User: The target is a hydrogenase formation protein from Alphaproteobacteria, possibly just one domain of it, and the binder is a 68-residue minibinder.

Target sequence: MTDAPALSARIETAFARIAATRMAGVPVMNPALSVAMRGVHRHGGHWVGVLVTPWFMNLLLLPMTDEGPRRVGEKAALALPSGSYEGIWGHEDELGGYWSCSLFSPMFDFADQETAVATADAALAEIMAAPKPDADDDGMATIWAGNPAVPPPAKTEPAPSPSRRALFGLGQTGPWQAGS

Starting binder: SEKEKSKEELKEVLKEIAKLLREIFKLDVDVDFDADGFRLTINGFTIYFSKLESAEKFLKYLEERLKQ

Folding the sequences together gives this model.
């Protein structure tokens, strides 16, 4: 597809069908929410936007040109203006292959669609903004996404063994880094 | 430490959630633990749980749904 509104509608149609079929009745679904594709635009050879569903809110990158086959579940680092994001390759017949990066899941903290959509729009703006020295240094945009843009592991050295940096989660819990 | 205790609790809660989803709801569920959080893959879609509170709320929801 060649324009943003048409692609947005196609993504929404595909995921609304998934919500009504493959994900129907699955308990992780937040019934207050529905499928919404937000802010579709072109960036660096991909269509980029944020997909809201009852079970996750994900950044999507859809290649504009056929990149050949990839294994569903394949991981890659996605370079975006605000930093690096872990993408996971997915495939849906109506869309072809695409990168997906978790921003929020599960979706139960969203009481209504308006709040979920506002969060998606804000997350996309933060993801696509050039990093500022004093802003988002704590990884706020990636924290709400569950993205591992926590401070990189300071070192791989094991000593002291229990000094591994914790994974930085939402709220005030520090980063939850796996220990060795 | 408190952080390691919470991480172990989250792991155990997610295992229990996965068991319920597989056995009672008959869903295709996998659990994976990585450096940045814990994942449930449900019917091919990944749900990240980074906070114990979120996982505990979901488990409680599942248990209450089973009482009905």
């Amino acid at each position: 597809m060649t324009d943003a509104p048409a692609l947005s509608a196609r993504i929404e149609t595909a995921f609304a069908r998934i919500a009504a079929t493959r994900m129907a009745g699955v308990p992780v679904m937040n019934p207050a929410l529905s499928v919404a594709m937000r802010g579709v635009h072109r960036h660096g050879g991909h269509w980029v936007g944020v997909l809201v569903t009852p079970w996750f809110m994900n950044l999507l990158l859809l290649p504009m040109t056929d990149e050949g086959p990839r294994r569903v579940g394949e991981k890659a680092a996605l370079a975006l203006p605000s930093g690096s994001y872990e993408g996971i390759w997915g495939h849906e017949d109506e869309l072809g292959g695409y990168w997906s990066c978790s921003l929020f899941s599960p979706m139960f903290d969203f009481a209504d669609q308006e709040t979920a959509v506002a969060t998606a729009d804000a997350a996309l703006a933060e993801i696509m903004a050039a990093p500022k020295p004093d802003a988002d240094d704590d990884g706020m945009a990636t924290i709400w996404a569950g993205n591992p843009a926590v401070p990189p592991p300071a070192k791989t050295e094991p000593a002291p063994s229990p000094s591994r940096r914790a994974l930085f989660g939402l709220g005030q819990t520090g980063p939850w880094q796996a220990g060795s | 430490s408190e952080k390691e205790k919470s991480k172990e609790e989250l792991k155990e809660v997610l295992k229990e959630i996965a068991k319920l989803l597989r056995e009672i709801f008959k869903l295709d569920v996998d659990v994976d633990f990585d450096a940045d959080g814990f994942r449930l893959t449900i019917n091919g879609f990944t749900i990240y749980f980074s906070k114990l509170e979120s996982a505990e709320k979901f488990l409680k929801y599942l248990e209450e749904r089973l009482k009905q």

What is the site like?

Advisor: It is largely nonpolar, including target Val26, Pro27, Val28, Trp55 and Pro106, with charged Lys75 and Glu86 on strands alongside. The binder meets it mainly with two helices and two strands. All structures and outcomes here come from a structural model, so they are unverified predictions, not measurements.

User: Each round alters the binder, starting from the incumbent, the best design so far. What do phenylalanine 49 to valine and serine 50 to asparagine do to predicted affinity?

Advisor: They lower predicted affinity. Phe49, on the third strand, rests against target Pro106, which the shorter valine hardly reaches. Asn50 finds no steady partner and the binder shifts, so neither replacement can be blamed alone.

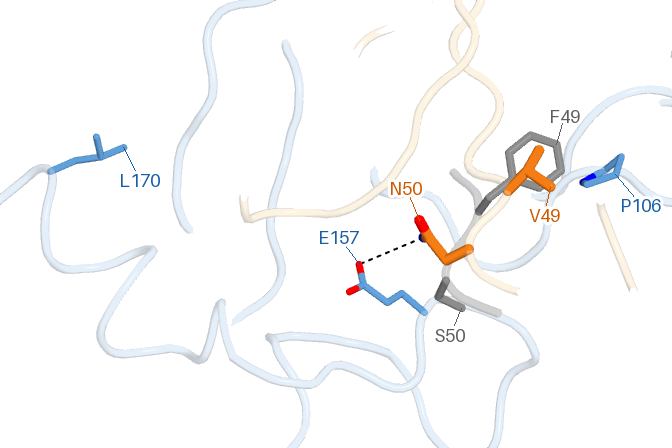
Phenylalanine 49 to valine and serine 50 to asparagine with target Pro106 and Leu170, with old side chains gray, new ones orange and target residues blue. Each close-up shows one of several predicted models, with close polar atoms joined by dashes; the description keeps to bonds found in a majority of the models.

User: Does isoleucine 47 to methionine improve or worsen modelled binding?

Advisor: It worsens predicted binding. On that same strand, methionine keeps isoleucine's contacts with target Val28, Trp55 and Ser105 but loses Pro106, and packing loosens elsewhere. A rigid, branched side chain probably fits better.

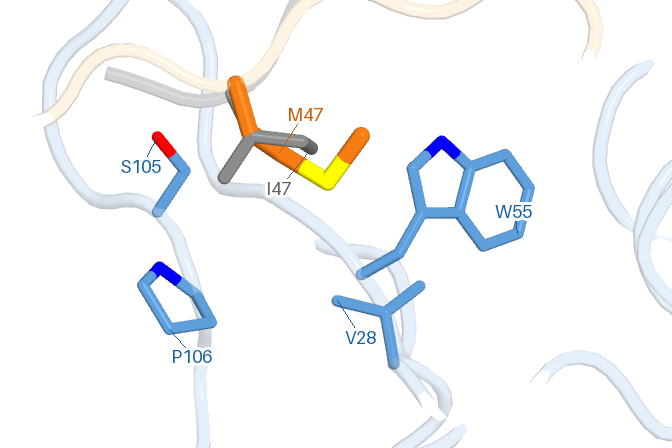
Isoleucine 47 to methionine with target Val28, Trp55, Ser105 and Pro106.

User: Are phenylalanine 49 to tyrosine and phenylalanine 58 to tyrosine expected to give the target a stronger partner?

Advisor: No, a weaker one is predicted. Tyr49 still meets target Pro106, but Tyr58, in the second helix, loses target Pro27 while keeping Val28 and Phe108. Added hydroxyls may sit poorly on this greasy surface.

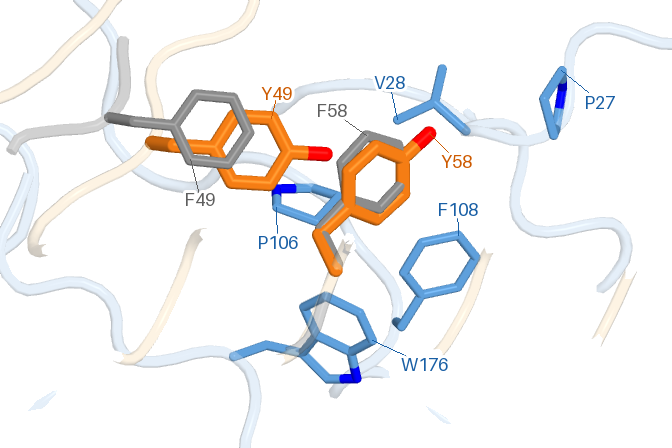
Both phenylalanine to tyrosine replacements with target Pro27, Pro106 and Phe108, the old binder laid onto the new pose.

User: Is the binder predicted to bind better or worse after leucine 21 to asparagine, leucine 27 to histidine, aspartate 36 to histidine and phenylalanine 45 to tryptophan?

Advisor: Far worse, by prediction, and the model cannot place the binder reliably. Leu21 and Leu27 ordinarily cover target Pro27 and Val26, while Phe45 nestles among target Phe15, Ile18, Met23 and Trp55. Added polarity or bulk could each be responsible.

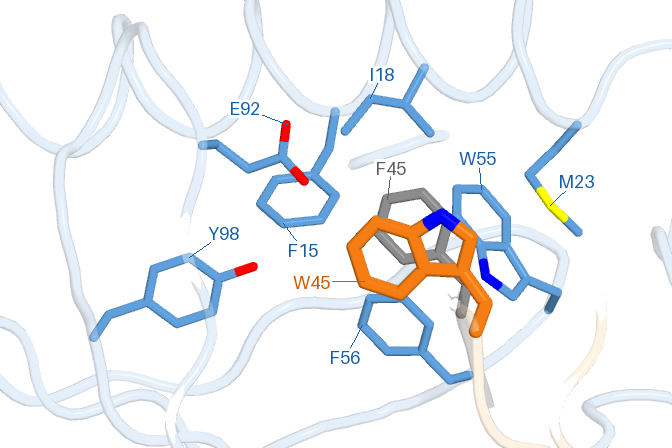
Phenylalanine 45 to tryptophan with target Phe15, Ile18, Met23 and Trp55.

User: What does lysine 3 to leucine do to computed affinity?

Advisor: Nothing meaningful; predicted affinity holds steady. Neither side chain, early in the first helix, has a lasting target contact. The starting design remains the incumbent.

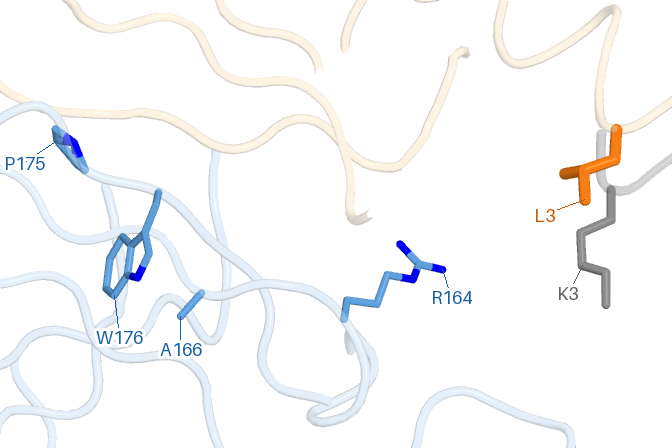
Lysine 3 to leucine with target Arg164 and Trp176.

User: Does tyrosine 48 to glutamate improve or worsen modelled binding?

Advisor: It improves predicted binding and becomes the incumbent. Both residues lie against target Ser102 and hydrogen-bond through the backbone to Ser105, so those contacts don't explain it. The shifted pose, which brings binder Arg39 onto target Ile88, may contribute.

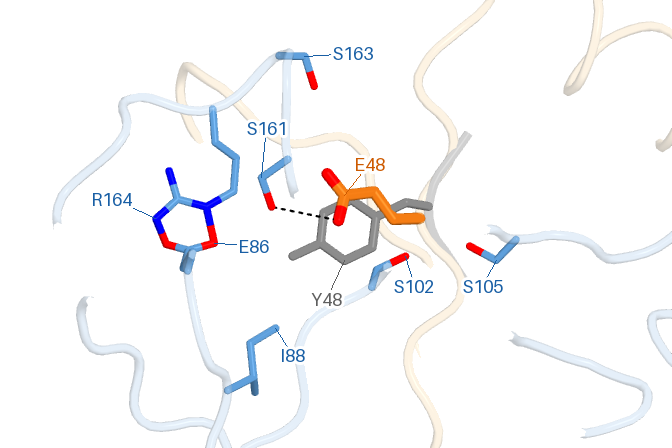
Tyrosine 48 to glutamate with target Ile88, Ser102 and Ser105.

User: Are aspartate 34 to glutamine, alanine 35 to tryptophan, isoleucine 42 to leucine and threonine 46 to phenylalanine predicted to make a stronger partner?

Advisor: No, a much weaker one in the model. Asp34's salt bridge to target Lys75 becomes a hydrogen bond, and Trp35 finds no partner. Leu42 adds target Val26 to Val28, and Phe46 reaches target Ile88, so extra contacts are no guarantee of improvement.

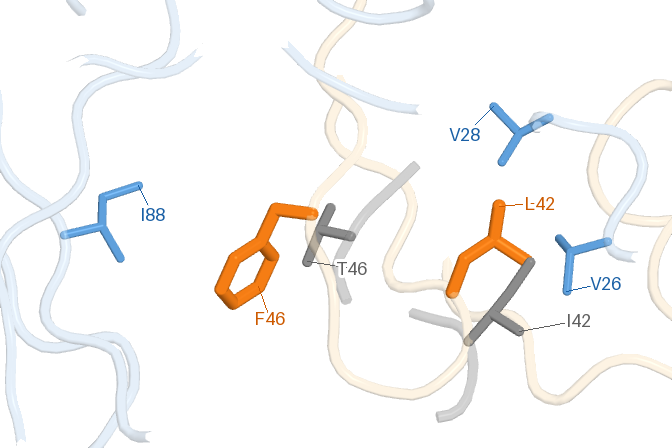
Isoleucine 42 to leucine and threonine 46 to phenylalanine with target Val26, Val28 and Ile88.

User: Is it expected to bind better or worse after lysine 3 to arginine and phenylalanine 45 to glutamine?

Advisor: Better, the model suggests, and both are carried forward. Gln45, on the third strand, touches fewer residues than phenylalanine but keeps target Ile18, Met23 and Trp55, adding a hydrogen bond to Trp55. That may suit this spot, though its effect isn't separated from that of Arg3, which makes no steady contact.

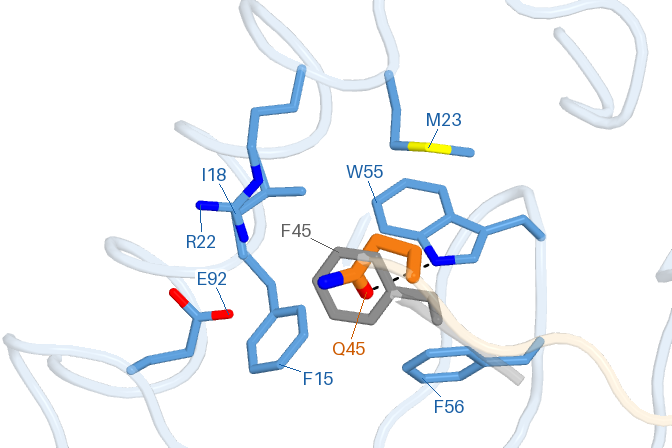
Phenylalanine 45 to glutamine with target Ile18, Met23 and Trp55.

User: What do aspartate 36 to glutamate, glycine 37 to arginine, threonine 46 to tyrosine and serine 50 to arginine do to computed affinity?

Advisor: They raise predicted affinity, and all four join the incumbent. In one loop, Asp36's likely repulsion with target Glu86 disappears, and Arg37 forms a salt bridge there. Tyr46 settles on target Ile88, while Arg50 trades target Leu170 for Phe168 and hydrogen bonds to Ser102. The credit belongs to the set.

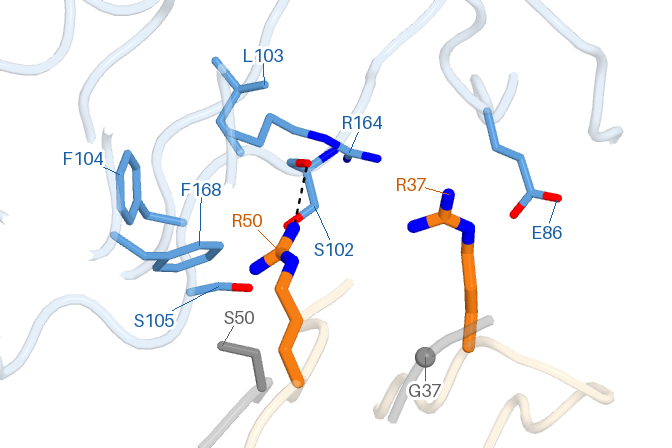
Glycine 37 to arginine and serine 50 to arginine with target Glu86, Ser102 and Phe168.

User: Do arginine 37 to leucine, isoleucine 42 to phenylalanine, tyrosine 46 to phenylalanine and arginine 65 to asparagine improve or worsen modelled binding?

Advisor: They greatly worsen predicted binding. Phe42 widens its nonpolar contact and Phe46 keeps target Ile88, but Asn65 leaves target Pro27. Binder positions 37 and 39 lose their salt bridges to target Glu86, and Asp32 its bridge to target Lys75, plausibly a heavy cost.

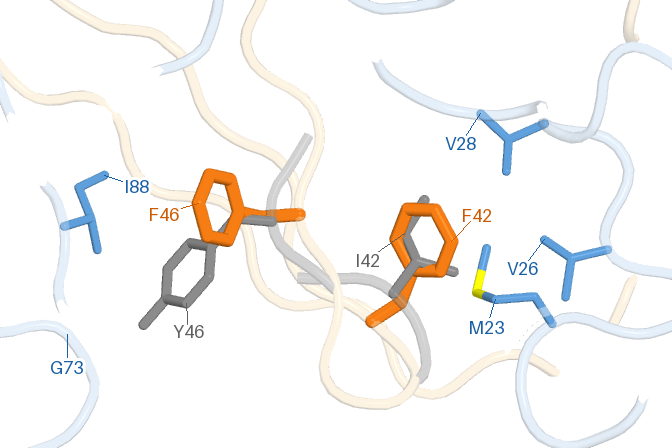
Isoleucine 42 and tyrosine 46, each to phenylalanine, with target Met23, Val28 and Ile88.

User: Are phenylalanine 25 to glutamate, aspartate 32 to serine, isoleucine 47 to tryptophan and phenylalanine 58 to tryptophan predicted to make a stronger partner?

Advisor: No, a far weaker one is expected. Positions 25 and 58 lose target Pro27, Ser32 abandons target Lys75, and Trp47 loses target Val28 and Pro106. Both tryptophans hydrogen-bond to target Ser105, apparently without compensating.

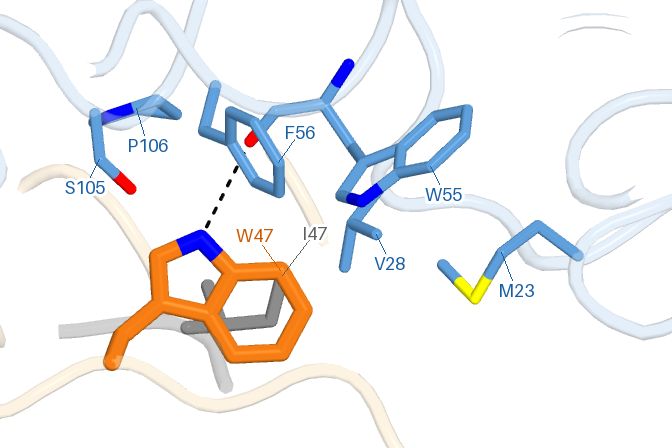
Isoleucine 47 to tryptophan with target Val28, Trp55, Ser105 and Pro106.

User: Is it predicted to bind better or worse after glutamate 9 to methionine?

Advisor: Neither; predicted binding is similar, so the incumbent stays. This first-helix position has no steady target contact either way, although binder Ile47 slips off target Pro106.

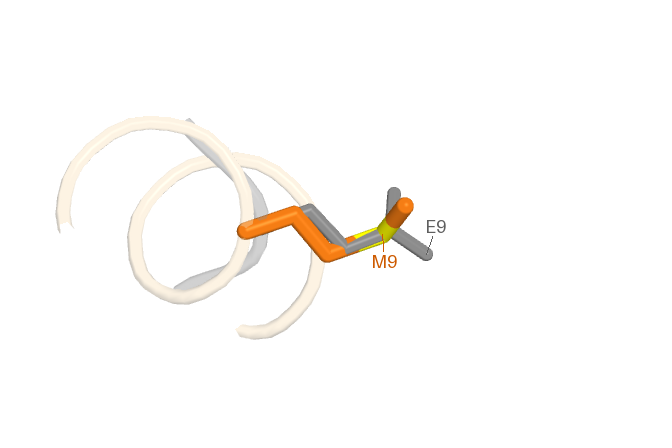
Glutamate 9 to methionine, with no target residue close enough to draw.

User: What do leucine 27 to phenylalanine, phenylalanine 58 to tryptophan, glutamate 64 to aspartate and arginine 65 to lysine do to computed affinity?

Advisor: They lower predicted affinity. Phe27, in a loop, gains target Pro27, but Trp58 and Lys65 both lose it, and position 64 stays uninvolved. The second helix's hold on that proline may matter more.

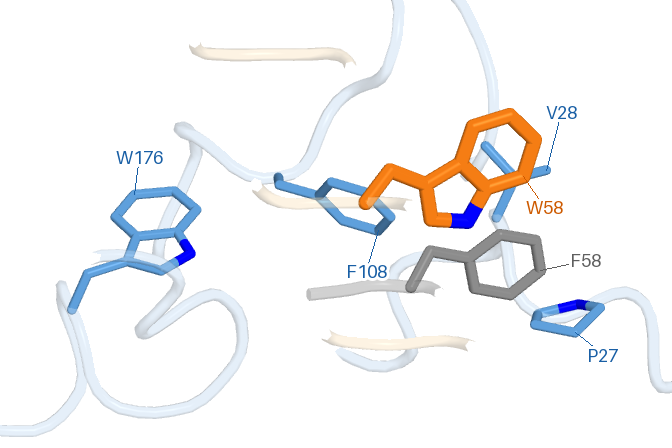
Phenylalanine 58 to tryptophan with target Pro27, Val28 and Phe108.

User: Do tyrosine 46 to leucine, glutamate 48 to lysine, phenylalanine 58 to histidine and arginine 65 to tyrosine improve or worsen predicted binding?

Advisor: They worsen it sharply in the model. Leu46 only grazes target Ile88, and His58 and Tyr65 lose target Pro27, though Lys48 keeps glutamate's contacts. Binder Arg37 also moves near target Lys75, where like charges should repel.

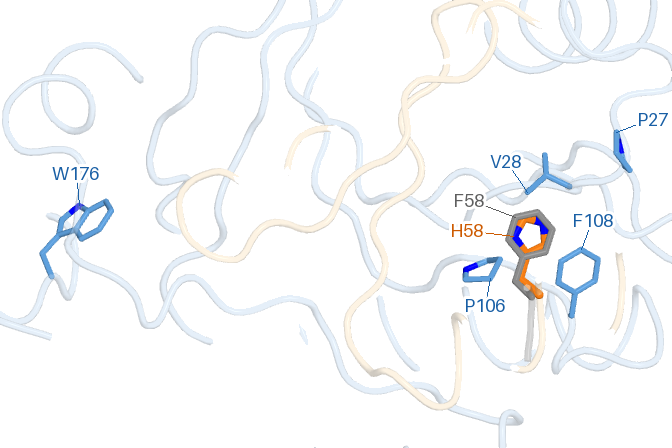
Phenylalanine 58 to histidine with target Pro27, Val28 and Phe108.

User: Are aspartate 34 to leucine, arginine 37 to asparagine, glutamate 48 to lysine and glutamate 64 to lysine expected to make a stronger partner?

Advisor: No, a weaker predicted partner. Leu34 and Asn37 forfeit salt bridges to target Lys75 and Glu86 respectively, while contacts at 48 are unchanged and 64 still has none. Lost charge pairing is a plausible cause.

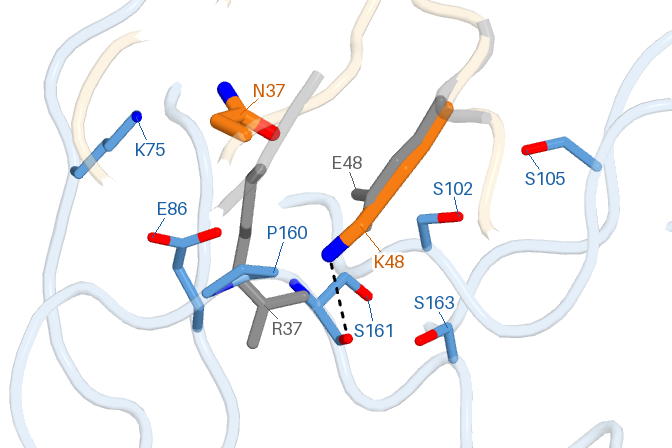
Glutamate 48 to lysine and arginine 37 to asparagine with target Lys75, Glu86 and Ser102.

User: Is it expected to bind better or worse after isoleucine 42 to serine?

Advisor: Far worse, the model indicates. Ile42, on the second strand, covers target Val28, whereas small, polar serine holds no contact and the binder shifts. Coming from a single replacement, this suggests the position needs nonpolar bulk.

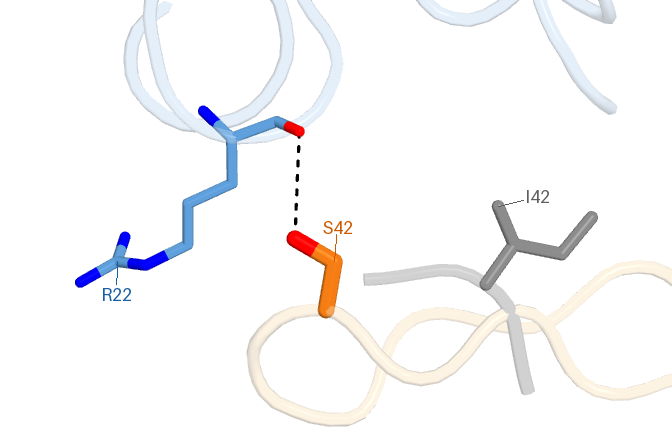
Isoleucine 42 to serine with target Arg22, the old binder laid onto the new pose.

User: What does lysine 51 to tyrosine do to computed affinity?

Advisor: Nothing meaningful is predicted, and the incumbent stays. Neither residue at this loop position engages the target steadily.

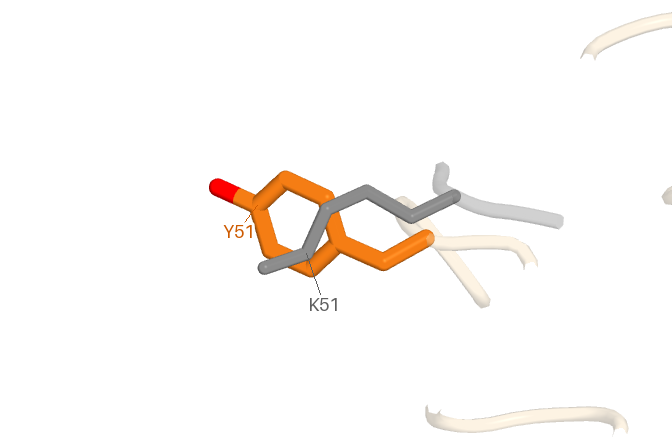
Lysine 51 to tyrosine, with no target residue close enough to draw.

User: Which design comes out best overall?

Advisor: The one from round nine, carrying Arg3, Glu36, Arg37, Gln45, Tyr46, Glu48 and Arg50. It is predicted to bind far better than the start, with a confidently modelled interface.

Final binder: SEREKSKEELKEVLKEIAKLLREIFKLDVDVDFDAERFRLTINGQYIEFRKLESAEKFLKYLEERLKQ

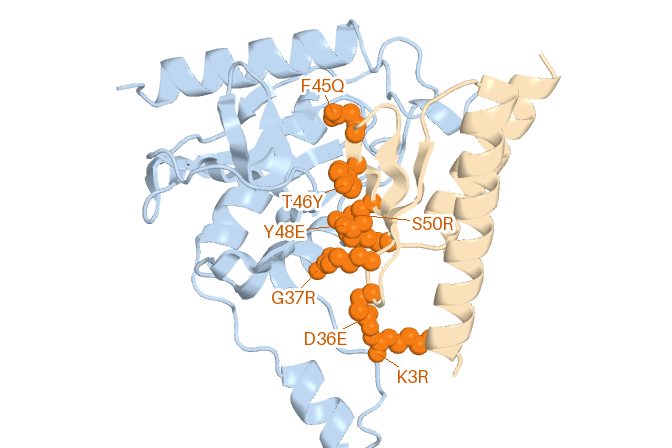
The final complex, target pale blue and binder pale orange, with side chains that differ from the start as orange spheres.

User: What does this target want from a binder?

Advisor: The predictions favor nonpolar cover for target Val26, Pro27 and Val28, chiefly from binder Leu21, Phe25, Leu27, Ile42 and Phe58, helped by Arg65. Branched Ile47 and aromatic Phe49 suit target Pro106. The strongest single-replacement evidence supports keeping Ile42 and Ile47 and placing glutamate at 48.

Less certainly, because they change in groups, the predictions favor acids at binder 32 and 34 facing target Lys75, and arginine at 37 joining Arg39 against target Glu86. They also favor Gln45 hydrogen-bonding to target Trp55, Tyr46 on target Ile88, and Arg50 reaching target Ser102.

They argue against a small polar residue at binder 42, other aromatics at 58, and breaking the salt bridges. The replacements tried alone at 3, 9 and 51, which have no steady target contacts, offer no predicted gain.